# Fitting an antibody to a Tox-REase-5 domain

How do you grip a surface where arginines and acidic residues sit among exposed aromatic and aliphatic side chains? A charge that complements one neighbour may repel the next, and any polar group taken out of water needs a new partner. That is the problem posed by this patch of helices and loops on a bacterial Tox-REase-5 domain-containing protein.

Target sequence: MSARSAAYQSRITGRPADINYVVAGVKFDGFDEERGALLEAKGPGYATFVRMGGSDTAKGLVSQAERQLDATSRKLPIEWHFAEEIAALAVIKLFKFRDVTHISVIYTP

The binder is an antibody Fv, starting from: VH: EVQLLESGGDLIQPGGSLRLSCAASGVTVSDYQMSWVRQAPGKGLEWVSIISLEGDTNYADSVKGRFTISRDNSKNTLYLQMHSLRAEDTAVYYCARLEDDGFMDVWGKGTTVTVSS VL: DIVMTQSPSFLSASVGDRVTITCRASQGIDNYLAWYQQKPGKAPKLLIQAASTLQSGVPSRFSGSGSGTEFTLTISSLQPEDFATYYCQQVYNFPFTFGQGTKVEIK

Folding the sequences together gives this model.
């Protein structure tokens, strides 16, 4: 994990970037106790490939989302925080196209 | 200061193989998307390839199937592996760092590849 | 592929002149356009990103404008050190194509 990605993850979760939250063998970057939400942090550098929805990066994000939804049986809130507005907007569009539901995609600068 | 330094350019016969290196200092290559851009003698710039933070890649059609971009994070180095070289691959090859929106804000000094019989 | 066409390909101007270089994209690219300066024997240097955002350390006589398909680079008062070739590049979609370049000579 790059230093930029680790810094963003720590800012989103309030925890060191090497600490994960595990549900049914699937890792999440954190957990917000007040909202009861599992957290995923997507730092800088996603916008270029993600806005091109057929990329391996875009497919990988869908695959990760599907694993997280399966692990939680769609019963726990999941939030994906993006450092880049363009990336967040592209992922919202991607998830709608791929019928990925029950994940909140949020731009968090 | 951020510096990128290419090496590995050489004179080679058509059909040959060559690996270019781009050593980075003042920046961690795994923090940024990275590209190769080339410039044939007396010609304009041509984008060659990109690698993302996650290792996703894309290539110009002219090199697809023959060139492979990669990096070794332990050596902080970007590579371009070139196979089946052609005369039209003759160029100065630059590596470049991409800022988050894809604009190339840091460039190396270039390394020269000459493909000639 | 998105074709980037620069005009003019070659330009001769005097020190102090206002210089305008245009770049046209074959399809809409929003503001995903960069301008680079390249001097002989050197690597390109990013001048302007996102059509109009001037890079740190670039003189304020350089400016960029446009969106969609039509873009301009302006040098408000040409200086001797501005002898170079200027390239536009789109980063809207792969492949990230460059314009053919505009060579600026001072006479």
């Amino acid at each position: 994990m790059s230093a930029r990605s680790a810094a963003y993850q720590s800012r989103i979760t309030g925890r060191p970037a090497d600490i994960n939250y595990v549900v049914a063998g699937v890792k999440f970057d954190g957990f917000d106790e007040e909202r009861g939400a599992l957290l995923e942090a997507k730092g800088p550098g996603y916008a270029t490939f993600v806005r091109m929805g057929g990329s391996d990066t875009a497919k990988g994000l869908v695959s990760q989302a599907e694993r997280q939804l399966d692990a939680t049986s769609r019963k726990l809130p999941i939030e994906w925080h993006f450092a880049e507005e363009i990336a967040a907007l592209a992922v919202i569009k991607l998830f709608k196209f791929r019928d990925v539901t029950h994940i909140s995609v949020i731009y968090t600068p | 200061e951020v510096q990128l330094l290419e090496s590995g350019g050489d004179l080679i016969q058509p059909g040959g193989s060559l690996r270019l290196s781009c050593a980075a200092s003042g920046v961690t290559v795994s923090d940024y998307q990275m590209s190769w851009v080339r410039q044939a003698p007396g010609k304009g710039l041509e984008w060659v390839s990109i690698i993302s933070l996650e290792g996703d890649t894309n290539y110009a059609d002219s090199v697809k199937g023959r060139f492979t971009i990669s990096r070794d994070n332990s050596k902080n180095t970007l590579y371009l592996q070139m196979h089946s070289l052609r005369a039209e691959d003759t160029a100065v090859y630059y590596c470049a760092r991409l800022e988050d929106d894809g604009f190339m804000d840091v460039w190396g000094k270039g390394t020269t590849v000459t493909v000639s019989s | 592929d998105i074709v980037m066409t620069q005009s003019p390909s070659f330009l001769s101007a005097s020190v102090g002149d206002r210089v305008t270089i245009t770049c046209r994209a074959s399809q809409g690219i929003d503001n995903y356009l960069a301008w680079y300066q390249q001097k002989p024997g050197k690597a390109p240097k990013l001048l302007i990103q996102a059509a109009s955002t001037l890079q740190s350390g670039v003189p304020s006589r350089f400016s960029g404008s446009g969106s969609g398909t039509e873009f301009t680079l302006t040098i408000s008062s040409l200086q001797p050190e501005d002898f170079a070739t200027y390239y536009c590049q789109q980063v809207y979609n792969f492949p990230f194509t460059f314009g053919q370049g505009t060579k600026v000579e001072i006479k």

All structures and binding effects here are computed, and none is measured. HC and LC mark the antibody's heavy and light chains, each numbered sequentially; residues without either label belong to the target. Each mutant is made from, and compared with, the best design so far.

## 1. HC Asp31Ile and LC Tyr92Ile

HC Asp31, in CDR-H1, hydrogen-bonds to Ser2 and the backbone of Ala3 and Arg4. LC Tyr92, in CDR-L3, bonds to Arg51 through its backbone.

The double-isoleucine variant looks like a worse binder in the prediction. It cannot be placed reliably on the target. Isoleucine cannot make aspartate's side-chain hydrogen bonds, a plausible cost, though either mutation could be responsible.

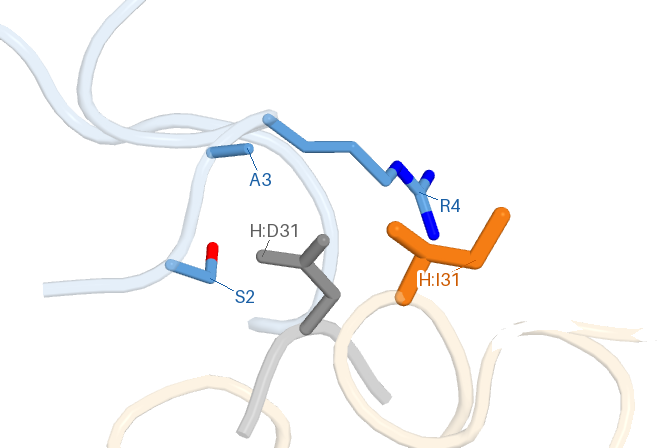
HC Asp31Ile beside Ser2, Ala3 and Arg4, with the old side chain gray, the new one orange and the target blue. Only one of the repeated predictions is pictured each time, with dashes for its possible hydrogen bonds; only those that persist from model to model count as bonds in the text.

## 2. LC Phe94Val

LC Phe94, in CDR-L3, rests against Thr48, Phe49 and Met52.

With LC Phe94Val, predicted affinity falls, and the binding geometry becomes uncertain. Valine is hydrophobic too, but probably too short to cover this patch as the ring does.

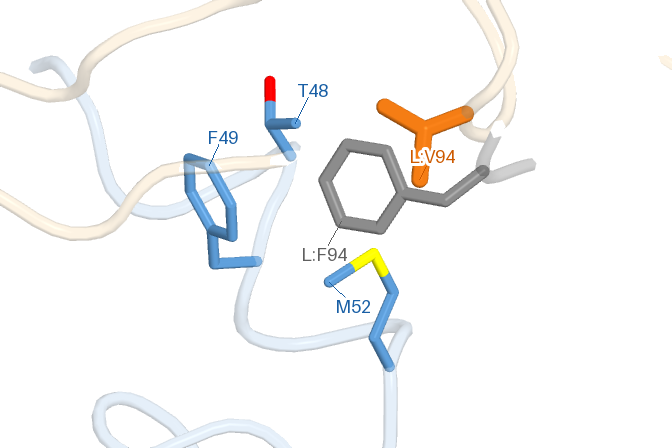
LC Phe94Val with Thr48, Phe49 and Met52.

## 3. HC Asp31Thr and LC Phe94Tyr

These mutations replace the aspartate bonded to Ser2, Ala3 and Arg4, and add a hydroxyl to the ring beside Phe49.

Summary for the pair: a predicted setback. No dependable complex emerges. Keeping one position polar and the other aromatic is apparently not enough, although their effects cannot be separated.

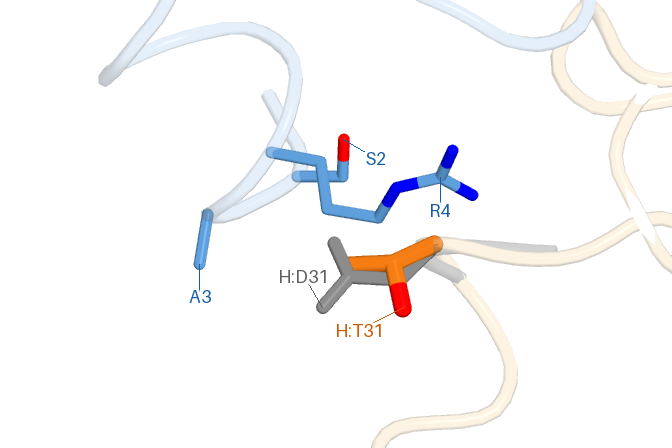
HC Asp31Thr overlaid on the earlier pose, near Ser2, Ala3 and Arg4.

## 4. HC Gly102Val and LC Phe94Leu

HC Gly102, in CDR-H3, only grazes Thr48, which LC Phe94 contacts along with Phe49 and Met52.

This variant looks like a weaker binder by computation, and its placement is again unresolved. Leucine may lack the flat face this patch suits, or valine may strain the loop. The starting design stands.

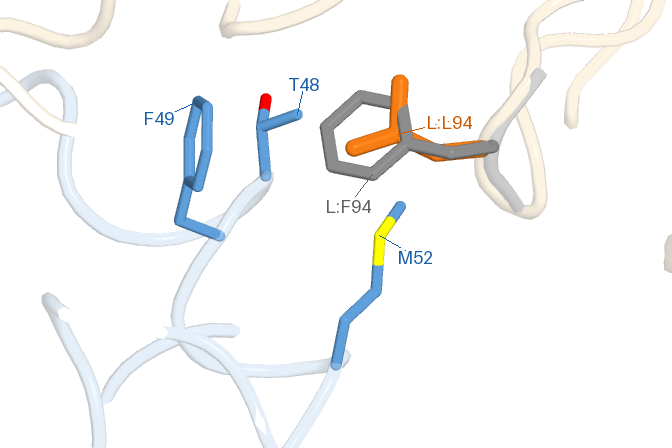
LC Phe94Leu overlaid on the earlier pose, near Thr48, Phe49 and Met52.

## 5. HC Leu53Lys and HC Asp101Thr

HC Leu53, in CDR-H2, lies against Gly45. HC Asp101, in CDR-H3, sits near the similarly charged Glu84.

With these mutations, predicted affinity rises, and both are kept. HC Lys53 hydrogen-bonds to Ser5 and the Pro44 backbone, while the HC Thr101 backbone bonds to Thr48. The new bonds, relief from repulsion, or both could explain the gain.

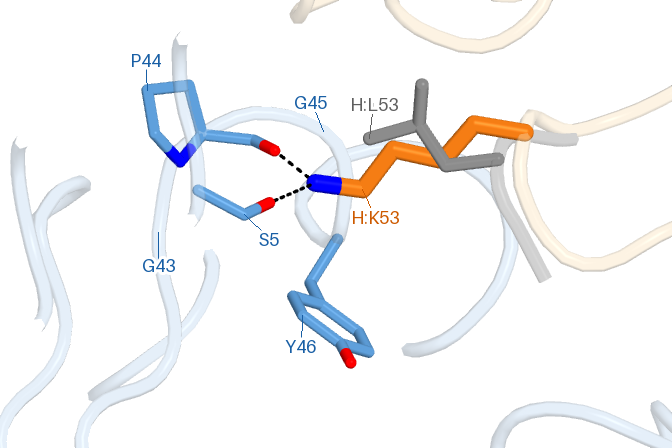
HC Leu53Lys with Ser5, Pro44, Gly45 and Tyr46.

## 6. HC Asp56Glu and HC Asp100Gly

HC Asp56, in CDR-H2, touches Phe49 and hydrogen-bonds to Thr57 and the backbone of Asp56 and Thr57. HC Asp100 forms a salt bridge with Arg4 but lies close to Glu84.

Summary for the pair: a predicted improvement, carried forward. The longer HC Glu56 keeps those bonds and reaches Ser55. HC Gly100 retains a backbone bond to Thr48, while HC Glu99 takes over the Arg4 bridge, itself near Glu84. The loop may do better with less negative charge, though neither mutation is tested alone.

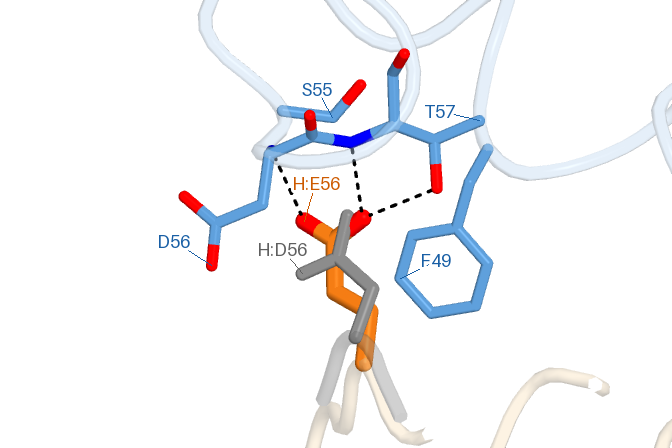
HC Asp56Glu with Phe49, Ser55, Asp56 and Thr57.

## 7. HC Ser30Thr and HC Thr101Trp

HC Ser30, in CDR-H1, brushes Ser2. HC Thr101 touches Ile86 and bonds to Thr48 through its backbone.

This variant looks like a far worse binder in the model, with no trustworthy docking arrangement. Tryptophan may be too bulky for threonine's place, though HC Thr30 could contribute.

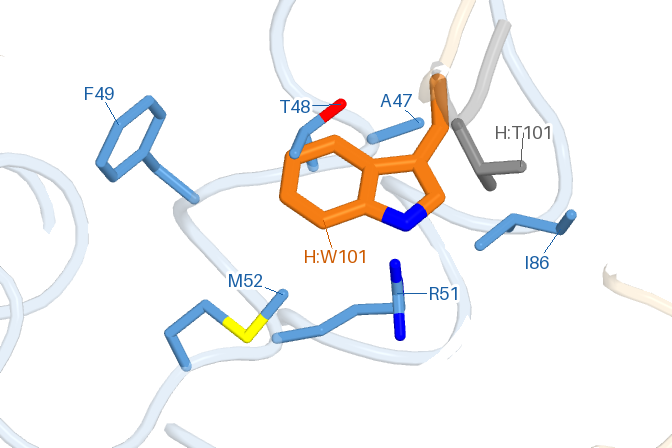
HC Thr101Trp overlaid on the earlier pose, near Thr48, Arg51 and Ile86.

## 8. LC Tyr32Met

LC Tyr32, in CDR-L1, leans on Arg51 and Ile86.

With LC Tyr32Met, computed affinity rises, and this becomes the best design so far. Methionine touches the same residues, so the contacts alone do not explain the gain. Its flexible chain may simply fit them more closely.

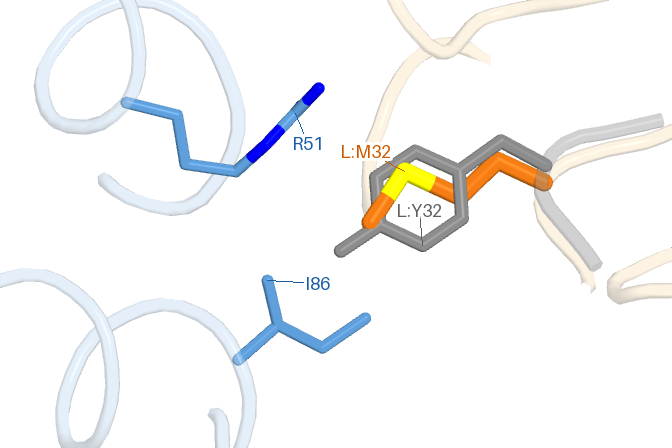
LC Tyr32Met with Arg51 and Ile86.

## 9. HC Lys53Leu and HC Phe103Tyr

HC Lys53 touches Gly45 and bonds to Ser5 and the Pro44 backbone. HC Phe103, in CDR-H3, has no stable target contact.

Summary for the pair: a predicted improvement, and both stay. The restored leucine keeps only the Gly45 contact, and the tyrosine gains none, leaving the benefit unexplained. Lysine's hydrogen bonds seem dispensable, hinting that HC Asp101Thr mattered more in mutant 5.

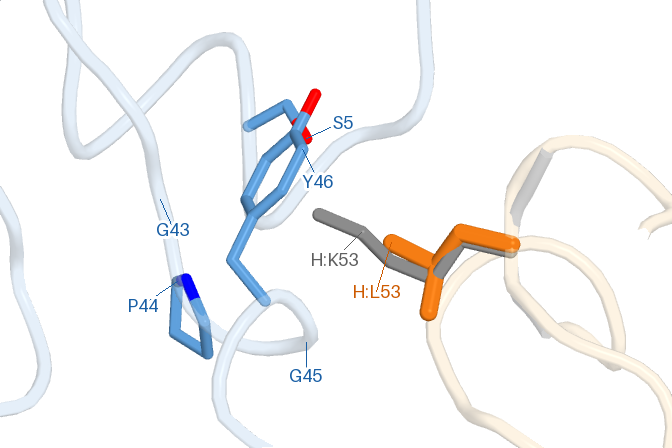
HC Lys53Leu with Ser5, Pro44, Gly45 and Tyr46.

## 10. HC Ser30Arg and HC Tyr32Val

HC Ser30 skims Ser2, and the ring of HC Tyr32, also in CDR-H1, lies against Arg4.

The variant is predicted to be a worse binder. Arginine adds no firm contact, valine scarcely reaches Arg4, and HC Asp31 loses its bond to Ala3. A looser hold on this helix is a likely cause.

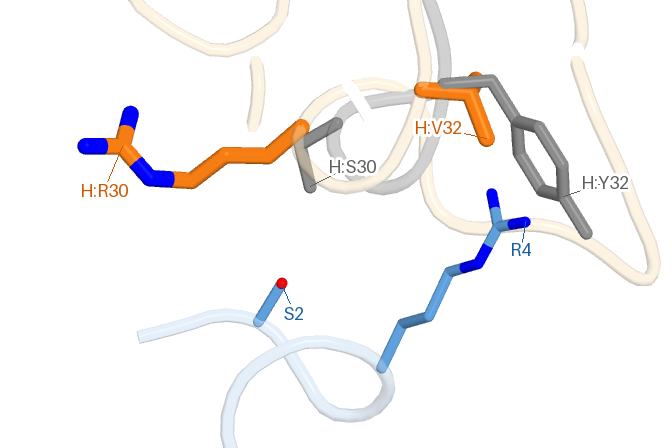
HC Tyr32Val and HC Ser30Arg with Ser2 and Arg4.

## 11. HC Ser30Tyr and HC Glu56Ala

HC Ser30 hardly meets Ser2, while HC Glu56 hydrogen-bonds to Thr57 and the backbone of Asp56 and Thr57.

With these mutations, predicted affinity falls sharply. Tyrosine makes fuller contact with Ser2, but alanine touches only Phe49. The lost hydrogen bonds probably outweigh any relief from removing a negative charge near Asp56.

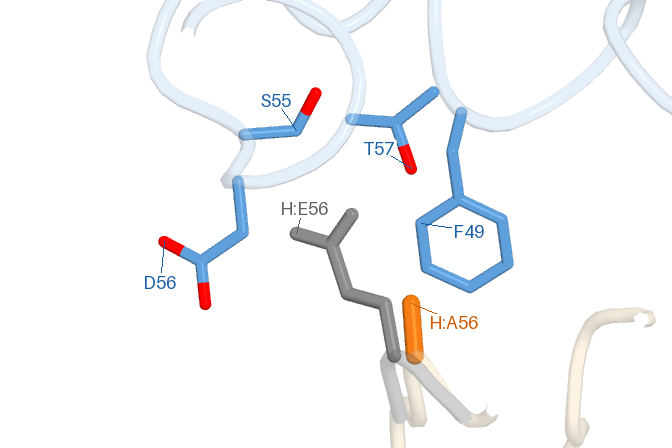
HC Glu56Ala with Phe49, Ser55, Asp56 and Thr57.

## 12. HC Ser30Glu and LC Val91Trp

HC Ser30 sits at the fringe by Ser2. LC Val91, in CDR-L3, bonds to Arg51 through its backbone.

Summary for the pair: a large predicted setback. Glutamate touches Ser2, and tryptophan keeps the Arg51 bond and reaches Ile86. However, HC Thr101 and LC Met32 both lose Ile86, suggesting that the big ring displaces better-fitting neighbours.

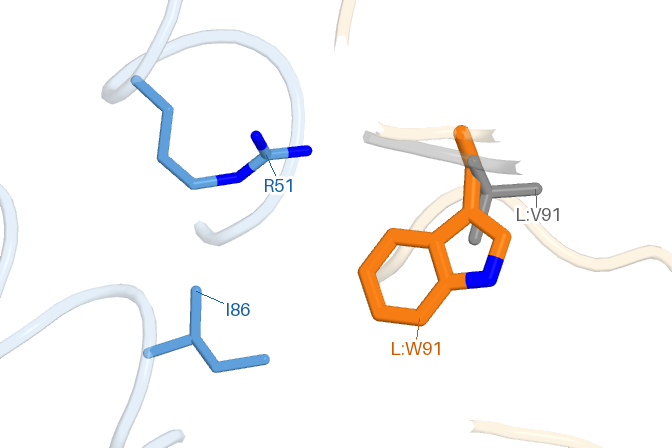
LC Val91Trp with Arg51 and Ile86.

## 13. HC Asn58Val and LC Phe96Gln

HC Asn58, in CDR-H2, contacts Phe49, and LC Phe96, in CDR-L3, rests on Thr48.

This variant looks like a poorer binder in the calculation. Valine still meets Phe49, but glutamine largely lets go of Thr48. Losing that nonpolar cover may be the cost, despite a new contact between LC Asn93 and Met52.

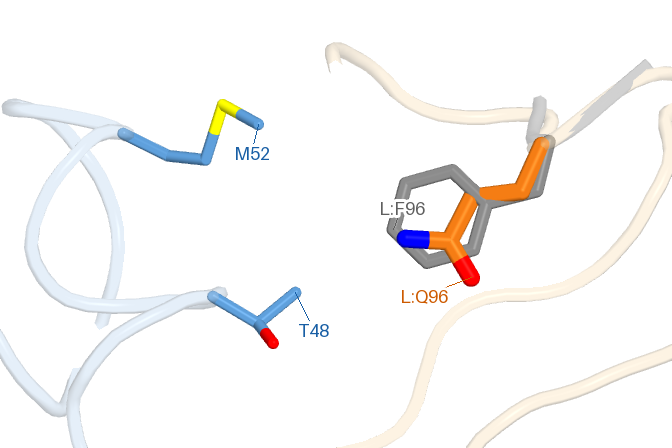
LC Phe96Gln with Thr48 and Met52.

## 14. HC Asp31Val and HC Tyr32Trp

HC Asp31 bonds to Ser2, Ala3 and Arg4, while HC Tyr32 flanks Arg4.

With both replaced, modelled affinity drops steeply. Tryptophan maintains contact with Arg4, but valine loses the hydrogen bonds and only glances off Ser2. That points to the missing aspartate, consistent with mutants 1 and 3, though it is never changed alone.

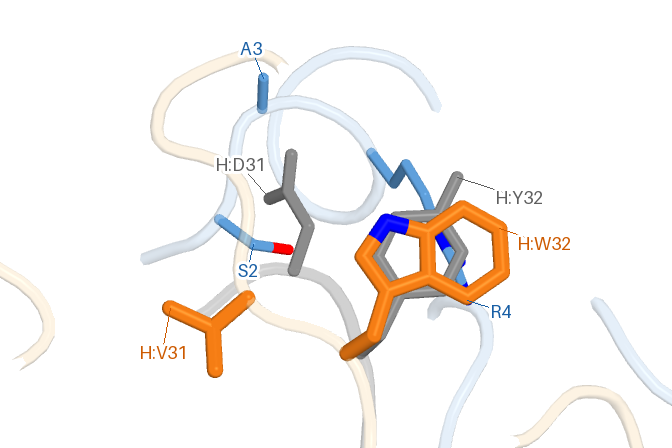
HC Asp31Val and HC Tyr32Trp with Ser2, Ala3 and Arg4.

## 15. HC Tyr32Asn

Here only the tyrosine lying against Arg4 changes.

Summary for HC Tyr32Asn: a predicted setback. Asparagine hydrogen-bonds to Arg4, but the ring's contact is gone and HC Thr101 slips off Ala47. A broad aromatic face seems to suit this arginine better than a small polar partner.

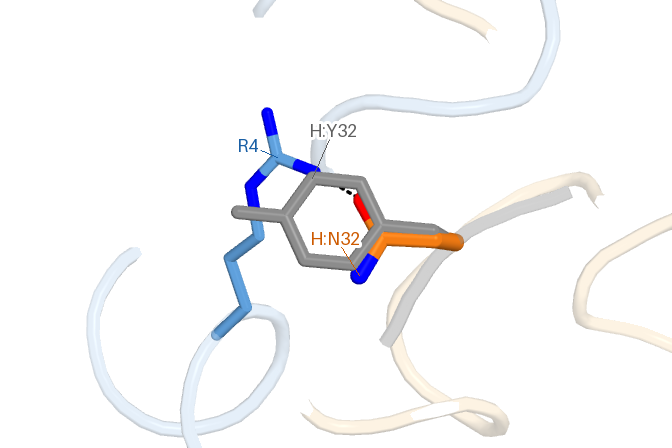
HC Tyr32Asn with Arg4.

## 16. HC Glu99Ser

HC Glu99, in CDR-H3, forms the salt bridge with Arg4 while sitting near Glu84.

The serine variant looks like a much worse binder in the prediction. Serine makes no lasting contact, HC Thr101 loses Ala47 and Thr48, and LC Met32 loses Ile86. The bridge probably helps seat the whole loop, which would justify some repulsion from Glu84.

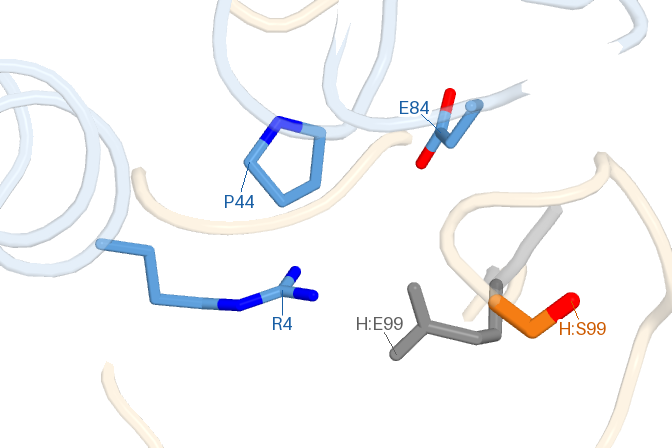
HC Glu99Ser with Arg4, Pro44 and Glu84.

## The resulting design

The best design overall is mutant 9, with a confidently modelled interface and far better predicted binding than the start. It carries HC Asp56Glu, HC Asp100Gly, HC Asp101Thr, HC Phe103Tyr and LC Tyr32Met.

Final sequence: VH: EVQLLESGGDLIQPGGSLRLSCAASGVTVSDYQMSWVRQAPGKGLEWVSIISLEGETNYADSVKGRFTISRDNSKNTLYLQMHSLRAEDTAVYYCARLEGTGYMDVWGKGTTVTVSS VL: DIVMTQSPSFLSASVGDRVTITCRASQGIDNMLAWYQQKPGKAPKLLIQAASTLQSGVPSRFSGSGSGTEFTLTISSLQPEDFATYYCQQVYNFPFTFGQGTKVEIK

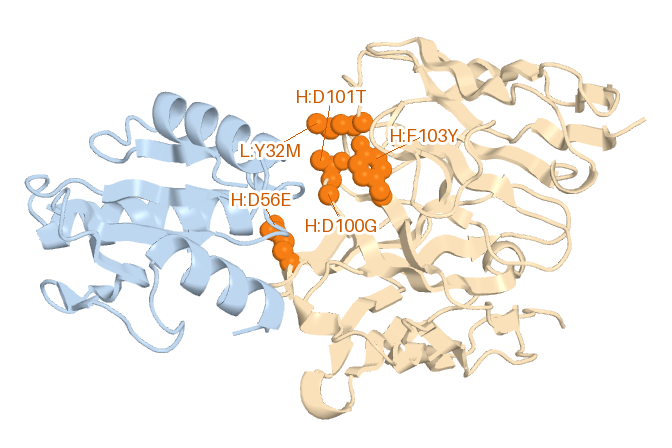
The final complex, with the target pale blue, the binder pale orange and side chains that differ from the start as orange spheres.

## What this target wants

The predictions favor surrounding Arg4 with an aspartate at HC 31 for hydrogen bonds, a tyrosine at HC 32 for packing and a glutamate at HC 99 for the salt bridge. They also favor a glutamate at HC 56 bonding to the Asp56–Thr57 helix.

The Thr48, Phe49 and Met52 patch appears to suit phenylalanine at LC 94, with another at LC 96 against Thr48. Around Arg51 and Ile86, the preferred arrangement is methionine at LC 32, threonine at HC 101 and backbone hydrogen bonds from LC 91 and LC 92.

The predictions argue against surplus acids near Glu84, tryptophan crowding Ile86, and smaller replacements for the rings at HC 32, LC 94 and LC 96. No mutant that changes HC Ser30 helps, although each carries another mutation too. Above all, they favor judging a new contact by what it displaces.